Engineer: The target is an anti-sigma factor from Paenibacillus sabuli, possibly one domain of it.
Target sequence: MDDQNAQLNAQVADLKQQLAISAPTDATGPLQVENVVSLDAGTADIVARGLATIVIDSAGTHLIIQAEQLPALQNEEAFQVWLLKDGQPASAGTFLTHDGTGALYHTIAAAESEYDTIAITLEPDAQGNEPRGPIVLSAPLTSA
Starting binder, a minibinder: SNLSEEEIKELIKEVIEFLKRELEYVKEIKEAKEKGEPKKVNFSKEELEKEIKILTENIKALEELLKQ

Co-folded model of the target and the binder:
């Protein structure tokens, strides 16, 4: 199960890299602005990794999270995804894991654009309005 | 810089299958808890019901994206 998810995530990342290299297609096309961002572990003791995919259509902005090798959950723990803008966290939802894998889908309202960071924390429960636990995965969303 | 429509749809299909597996897992946890045989992961009934609802709604939303 974990191997299949890891294989799929690697295939998506590899395809994007191949497209960037082999097809210098001018993005003169229209409307879809996509970001694919690798989520990296916050410490050397965490082997988790993940992928955040951002898809835009006429209905809005869609955030898709895939993660693997996450720490095991116990009791009422959950992972929670945060979108940050200038250090202000907004919850994008929580998810549970199966065999160290997890996924989440979230819709971002058009008025909530311009987040600069995405982070996933391990929380004592799924009810929090602010980060309370350690960062497991994170990545910047803005290029600089 | 843009993903093709085909690549986006393939990614969405992968995520839908992933969420369906998670939905089945959460339902298994709930069923075990109702039988008095909870698993190591021991969420409250309210949390399990909320997660099932969220996963179901998210699967539906992703399936709608595939219709484009």
């Amino acid at each position: 199960m974990d191997d299949q998810n890891a294989q799929l995530n690697a295939q998506v990342a590899d395809l994007k890299q191949q497209l960037a290299i082999s097809a210098p297609t001018d993005a003169t096309g229209p409307l879809q602005v996509e970001n694919v961002v690798s989520l990296d572990a916050g410490t050397a003791d965490i082997v988790a990794r993940g992928l955040a995919t951002i898809v835009i259509d006429s209905a809005g902005t869609h955030l898709i999270i895939q993660a693997e090798q996450l720490p095991a959950l116990q009791n009422e723990e959950a992972f929670q995804v945060w979108l940050l803008k200038d250090g202000q966290p907004a919850s994008a939802g929580t998810f549970l894991t199966h065999d160290g894998t997890g996924a989440l889908y979230h819709t971002i309202a058009a008025a909530e654009s311009e987040y600069d960071t995405i982070a996933i924390t391990l929380e004592p429960d799924a009810q929090g309005n602010e980060p309370r636990g350690p960062i497991v995965l994170s990545a910047p969303l803005t290029s600089a | 810089s843009n993903l093709s429509e085909e690549e986006i749809k393939e990614l969405i299909k992968e995520v839908i299958e992933f969420l369906k597996r998670e939905l089945e897992y959460v339902k298994e946890i709930k069923e075990a808890k109702e039988k008095g045989e909870p698993k190591k992961v021991n969420f409250s009934k309210e949390e399990l019901e909320k997660e099932i609802k969220i996963l179901t709604e998210n699967i539906k939303a992703l399936e709608e994206l595939l219709k484009q």

Analyst: Every structure and binding outcome here is computed, not measured, so take each effect as a prediction.

Engineer: Trial 1 puts E22Y, Y25N and V41N into the starting design. E22 and Y25 sit on helix 1. E22 lightly meets the target's L96, T97, H98 and G102, while Y25 rests against T97 and H98. V41, in the loop, grazes L73 and N75. Is this a favourable change for binding?

Analyst: No, it is predicted to be strongly unfavourable, so the starting design stays the running best. The model gives no trustworthy placement for the variant, so new contacts can't be read. One possible reason is that N25 lacks the aromatic ring Y25 offered, but the three mutations aren't separated.

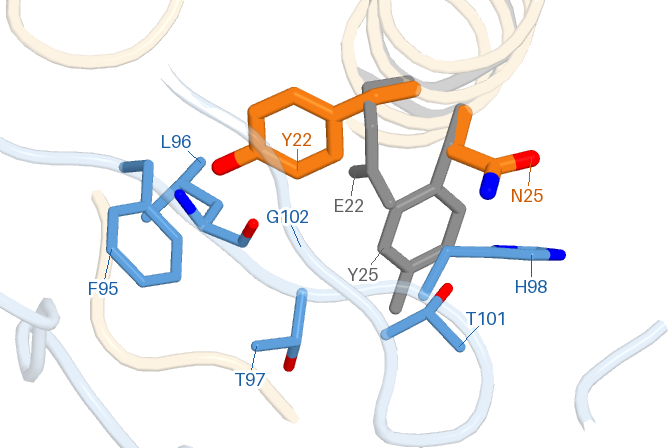
E22Y and Y25N laid onto the earlier design's pose, near target residues L96, T97 and H98, with old side chains gray, new ones orange and the target blue. Only one of the repeated predictions is pictured each time, with dashes for its possible hydrogen bonds; only those that persist from model to model count as bonds in the text.

Engineer: Trial 2 is F18Y with N58L. On helix 1, F18 lies against the target's T101, G102 and A103. On helix 2, N58 touches Y105 and its side chain hydrogen-bonds to that residue's backbone. True or false: relative to the running best, this pair favors binding.

Analyst: False; the prediction is much weaker binding, and the running best is unchanged. The variant's pose is too uncertain to show what replaces those contacts. Leucine can't hydrogen-bond through its side chain, which may matter at 58, though F18Y could equally be responsible.

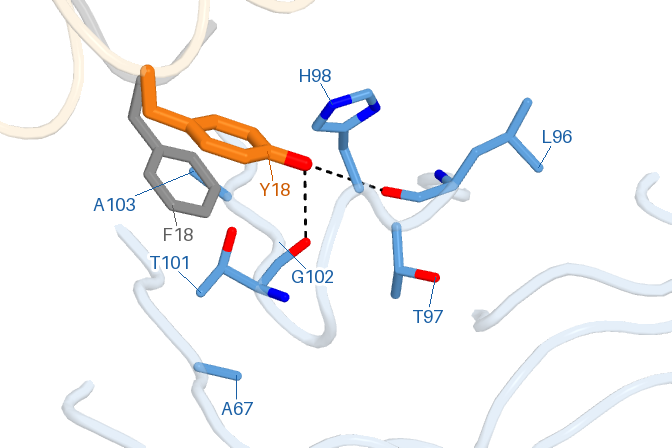
F18Y beside the target's T101, G102 and A103.

Engineer: Trial 3 combines R21F, F43I and L65Y. R21, on helix 1, only brushes the target's M1 and H98. F43, in the loop, covers E76 and L96, and L65, on helix 2, sits on H62. Should these go into the affinity-maturation round?

Analyst: No; together they seem to undermine predicted binding badly, and the running best stands. No dependable pose comes back, and with three positions altered, the contacts don't say which mutation does the damage.

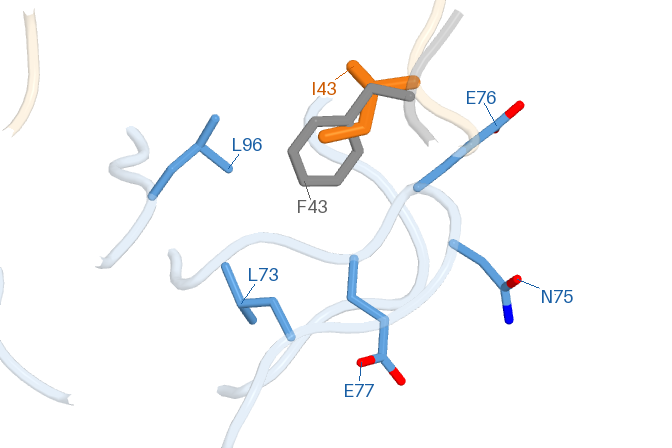
F43I near the target's E76 and L96.

Engineer: Trial 4 is Y25R, E47L and L62E. Y25 holds its place against the target's T97 and H98. On helix 2, E47 has a slight touch on Q127 and L62 lies on Y105. Which direction does affinity move?

Analyst: Downward, and by a large predicted margin, so nothing is carried forward. The new side chains can't be placed with confidence. L62E probably contributes, since it puts a charge where a greasy side chain met an aromatic one, but the trial doesn't isolate it.

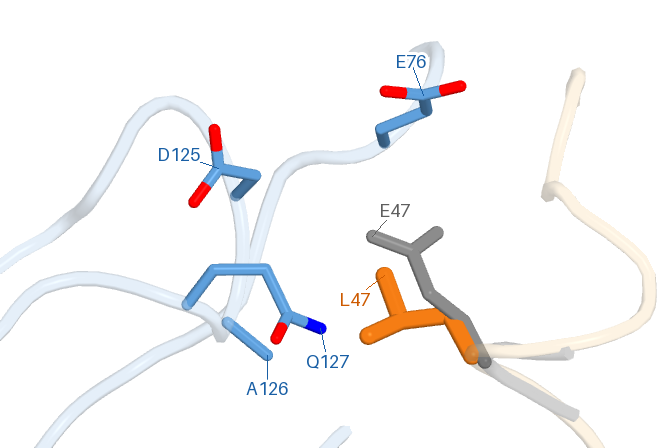
E47L laid onto the earlier design's pose, near the target's Q127.

Engineer: Trial 5 is E7R on helix 1 with K50V on helix 2. Neither original residue has a steady contact with the target. Before I put the pair on the order sheet, does it hurt binding?

Analyst: Yes, predicted binding suffers, though less drastically than in the trials so far. The running best remains the starting design. The variant's pose is unreliable, and because neither old residue made a steady contact, the interface doesn't explain the loss.

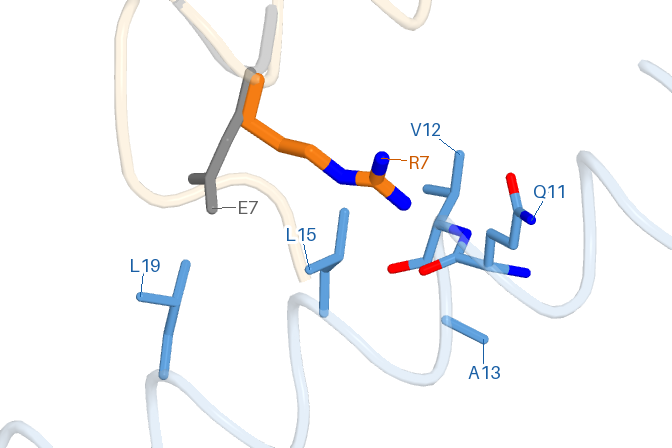
E7R laid onto the earlier design's pose, with the target's Q11, V12 and L15 nearby.

Engineer: Trial 6 is N2R with N58V. N2, in the loop before helix 1, has no steady target contact. N58 still has its side-chain hydrogen bond to the backbone of the target's Y105. Would this make the binder better?

Analyst: Probably not; it looks far worse by prediction, and the running best doesn't move. The modelled interface is too unsure to list new contacts. Valine, like leucine, gives up the polar group at 58, a plausible cause, although N2R came along with it.

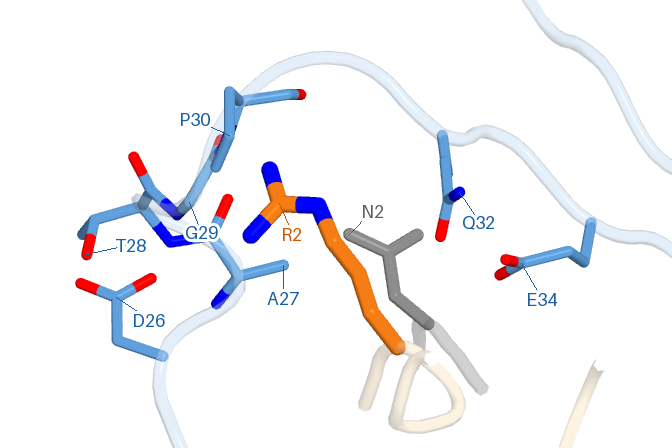
N2R laid onto the earlier design's pose, near the target's T28, G29 and P30.

Engineer: Trial 7 is V41P in the loop and E51R on helix 2. V41 lightly meets the target's L73 and N75; E51 does the same with T94, F95 and L96. Is that favourable?

Analyst: Yes, strongly favourable by prediction, so P41 and R51 carry forward in a new running best. R51 now hydrogen-bonds to T94 and lies along L96, while P41 keeps a faint touch on N75. Elsewhere, F18 reaches H98 and E47 hydrogen-bonds to Q127. Arginine's longer side chain may explain its better reach, but P41's share is unknown.

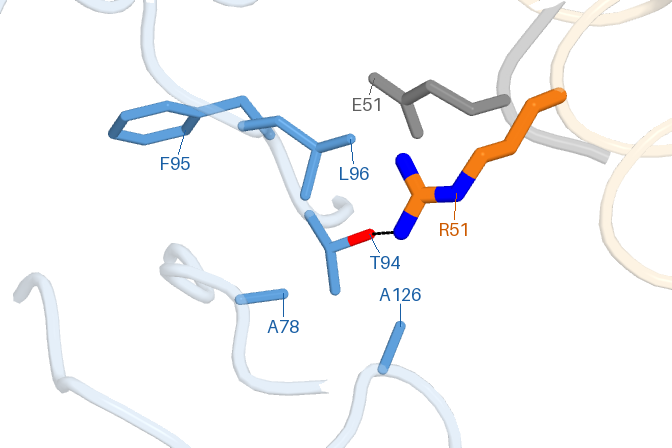
E51R near the target's T94 and L96.

Engineer: Trial 8 adds E22H, Y25A and E47L to that design. E22 skims the target's L96 and H98, Y25 sits on H98, and E47 has its hydrogen bond to Q127. True or false: this favors binding.

Analyst: False; it is predicted to disfavor binding heavily, and the running best is kept. Once more there is no pose worth reading in detail. Alanine removes the aromatic ring at 25, and leucine can't replace the hydrogen bond at 47; either could contribute.

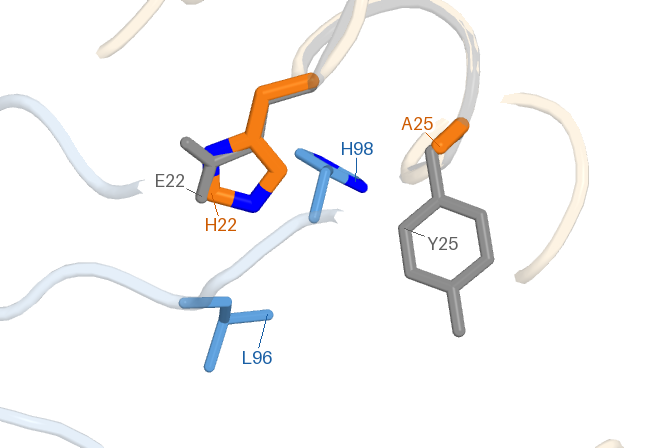
E22H and Y25A laid onto the earlier design's pose, beside the target's L96 and H98.

Engineer: Trial 9 is E5R, R51L and N58Y. E5, on helix 1, has no steady contact. R51 bonds to the target's T94 and covers L96, and N58 engages Y105 through both contact and hydrogen bond. Should it go into the affinity-maturation round?

Analyst: No; the set seems to undermine predicted binding severely, so R51 and N58 stay. The model can't settle where the variant sits. L51 has no polar group to bond with T94, a likely cost, but the other two mutations cloud the verdict.

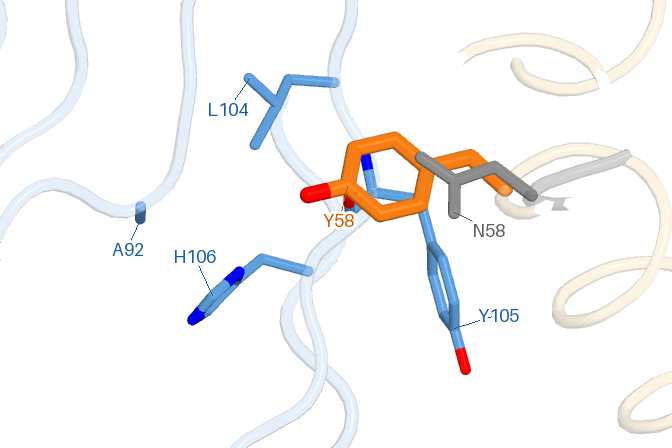
N58Y laid onto the earlier design's pose, near the target's L104 and Y105.

Engineer: Trial 10 is L11A, I12W and E14D, all on helix 1. L11 rests on the target's Q66, I12 on I64, and E14 hydrogen-bonds to Q66. Which way does affinity go?

Analyst: Downward, a clear predicted loss, and the running best holds. This pose is readable. W12 gains ground, touching L31 and V55 as well as I64, but A11 hardly reaches Q66, D14 has no steady contact, and L3 loses V36. The shorter side chains at 11 and 14 probably cost more than tryptophan returns.

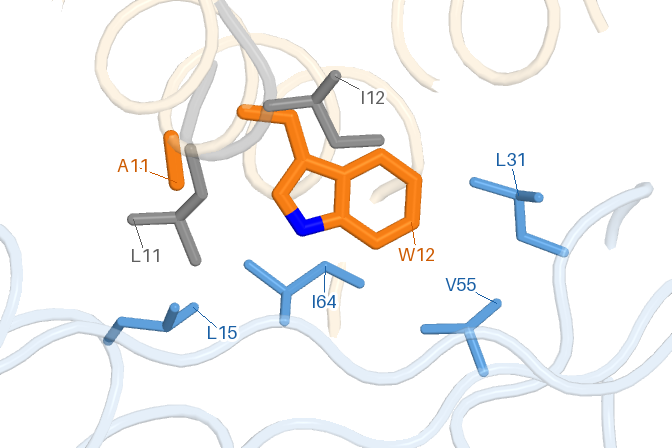
L11A and I12W with the old binder laid onto the new pose, near the target's L31, V55 and I64.

Engineer: Trial 11 is L11A, E22Q and F43A. L11 still rests on the target's Q66, E22 lightly meets L96 and H98, and F43 covers E76 and L96. Does this one hurt binding?

Analyst: Yes, predicted binding suffers greatly, and the running best is untouched. Q22 does gain side-chain hydrogen bonds to the backbone of L96 and T101. But A11 and A43 have no steady contact, L3 loses V36, and F18 loses H98. Alanine is probably too small to fill either place.

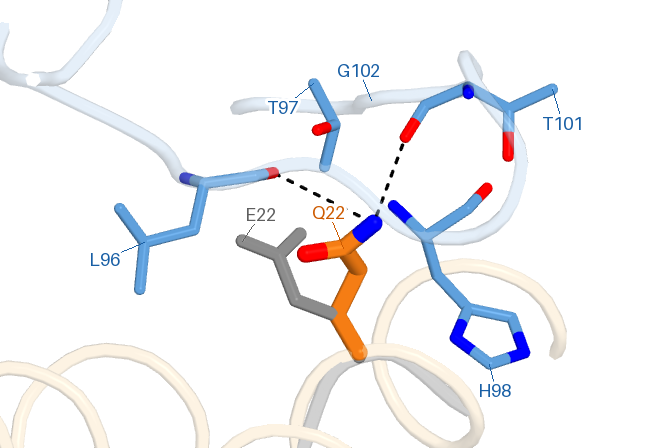
E22Q with the old binder laid onto the new pose, near the target's L96 and T101.

Engineer: Trial 12 is E14M with N58L. E14 hydrogen-bonds to the target's Q66, and N58 to the backbone of Y105. Would it make the binder better?

Analyst: Probably not; it looks much worse by prediction, so both original residues remain. The variant's placement is doubtful. Both newcomers are greasy and can't restore a side-chain hydrogen bond, which may be the trouble, though the pair can't be split.

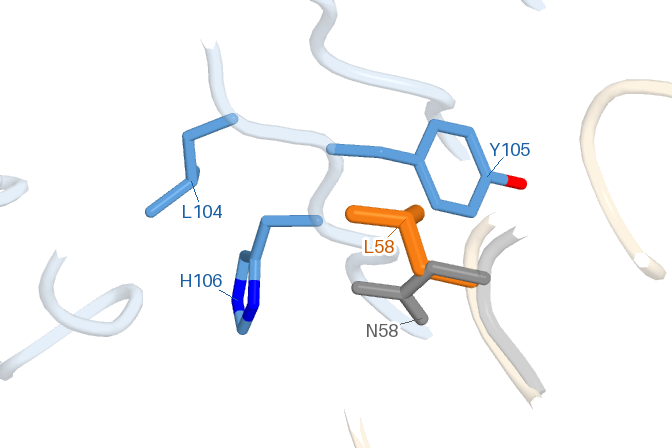
N58L laid onto the earlier design's pose, near the target's Y105.

Engineer: Trial 13 is E47G, N58Q and L62F, all on helix 2. E47 bonds to the target's Q127, N58 engages Y105, and L62 nestles against I64 and Y105. Is it favourable?

Analyst: No, it is predicted to be very unfavourable, and the running best stays. No contacts can be trusted in the new model. Glutamine and phenylalanine are both larger than what they replace, so crowding is possible, while glycine has no side chain to bond with Q127.

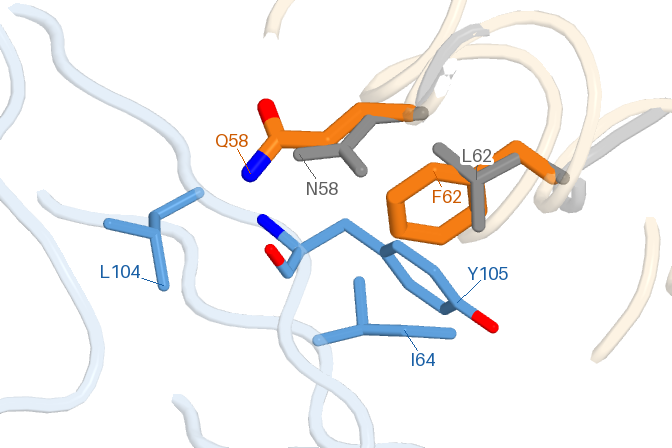
N58Q and L62F laid onto the earlier design's pose, near the target's I64 and Y105.

Engineer: Trial 14 is P41A, A61N and L62R. P41 has its faint touch on the target's N75, A61 sits against Y105, and L62 covers I64 and Y105. True or false: this favors binding.

Analyst: False; a large predicted loss, with nothing carried forward. The model offers no firm pose. Arginine brings charge to L62's greasy contact with I64, a probable penalty, but the neighbouring changes may share the blame.

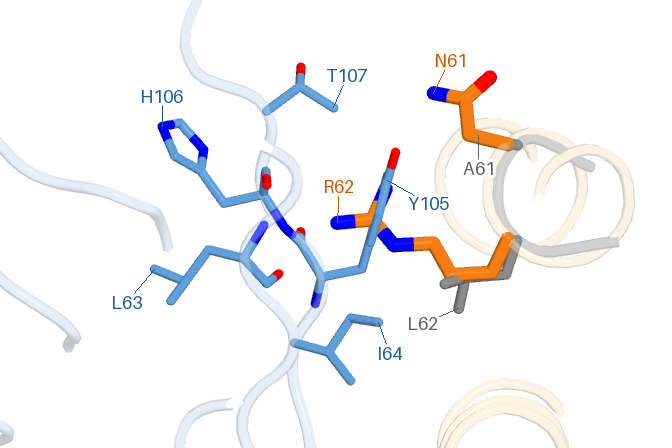
A61N and L62R laid onto the earlier design's pose, near the target's I64 and Y105.

Engineer: Trial 15 is E6P and F18T, both on helix 1. E6 has no steady contact, while F18 lies across the target's H98, T101, G102 and A103. Should it go into the affinity-maturation round?

Analyst: Yes; it seems to improve predicted binding plainly, so P6 and T18 join P41 and R51 in the running best. P6 still has no steady contact, and T18 keeps only G102 and A103. Meanwhile L19 gains A103, E22 gains F95, and P41 settles more firmly on N75. The smaller threonine may let neighbours sit closer, but E6P's part is unresolved.

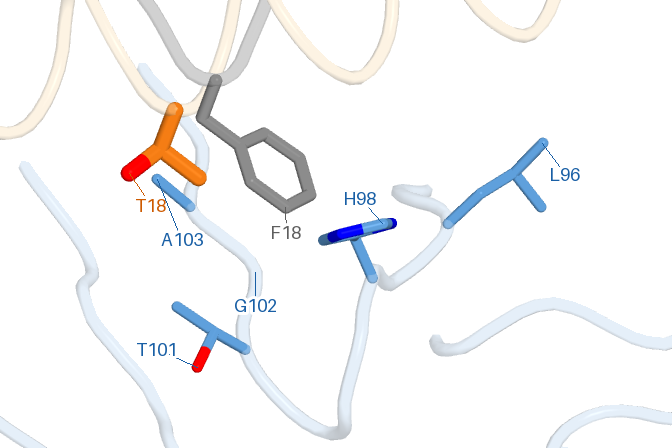
F18T near the target's H98, T101, G102 and A103.

Engineer: Trial 16 is E5I, F43L and N58S. E5 has no steady contact, F43 covers the target's E76 and L96, and N58 has its contact and hydrogen bond at Y105. Which direction does affinity move?

Analyst: Upward, by a plain predicted step, and all three mutations carry forward. I5 lightly meets L31 and V33, greasy against greasy, which may help. Yet L43 keeps only E76, S58 keeps Y105 without the hydrogen bond, and E22 and P41 lose F95 and N75. The contacts don't fully explain the gain.

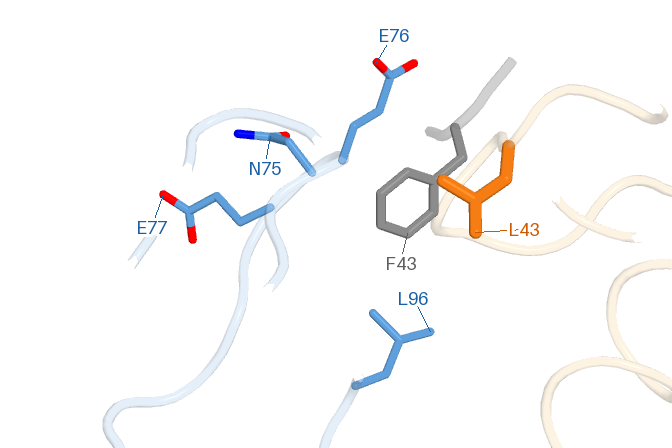
F43L near the target's E76 and L96.

Engineer: Which design finishes on top?

Analyst: The one from trial 16, predicted to bind far better than the start, with a confident modelled interface. It carries E5I, E6P, F18T, V41P, F43L, E51R and N58S.
Final design: SNLSIPEIKELIKEVIETLKRELEYVKEIKEAKEKGEPKKPNLSKEELEKRIKILTESIKALEELLKQ

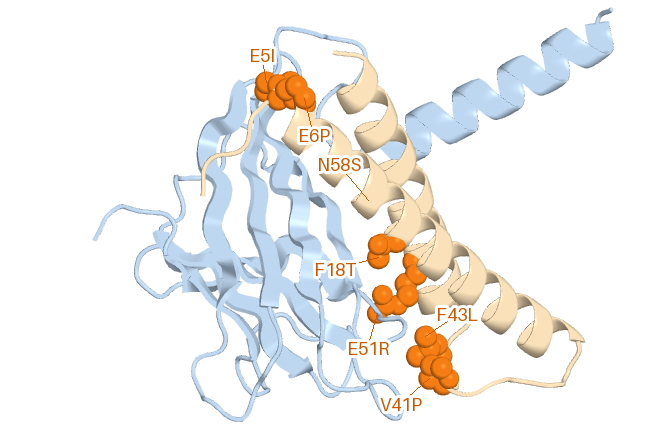
The whole final complex, target pale blue and binder pale orange, with the side chains that differ from the start as orange spheres.

Engineer: So what does this target want from a binder?

Analyst: The predictions favor a greasy face on helix 1. L3, I8, L11, I12, V15 and L19 meet the target's V36, V33, L51, I64 and A103, with V15 also touching Q66. Avoid trimming L11: alanine appears there in two losing sets. Position 18 favors small threonine beside T101, G102 and A103; the bulkier tyrosine came in a losing pair.

Polar side chains belong at particular spots. E14 bonds to Q66, and aspartate and methionine there both came with losses. E22 bonds to the backbone of L96, and tyrosine, histidine and glutamine all came with losses. R51 bonds to T94, and Q68 to D57.

On helix 2, keep leucine at 62 against I64 and Y105; charge or a larger ring came with losses. Keep A61 on Y105 and L65 on H62. Position 58 favors small, polar serine over leucine, valine, tyrosine or glutamine. In the loop, L43 on E76 is favored, while isoleucine and alanine came in losing sets.

Keep Y25 too: it isn't among the final contacts, but every set that replaced it lost. Most of these lessons come from grouped mutations, so they are leanings to test one at a time.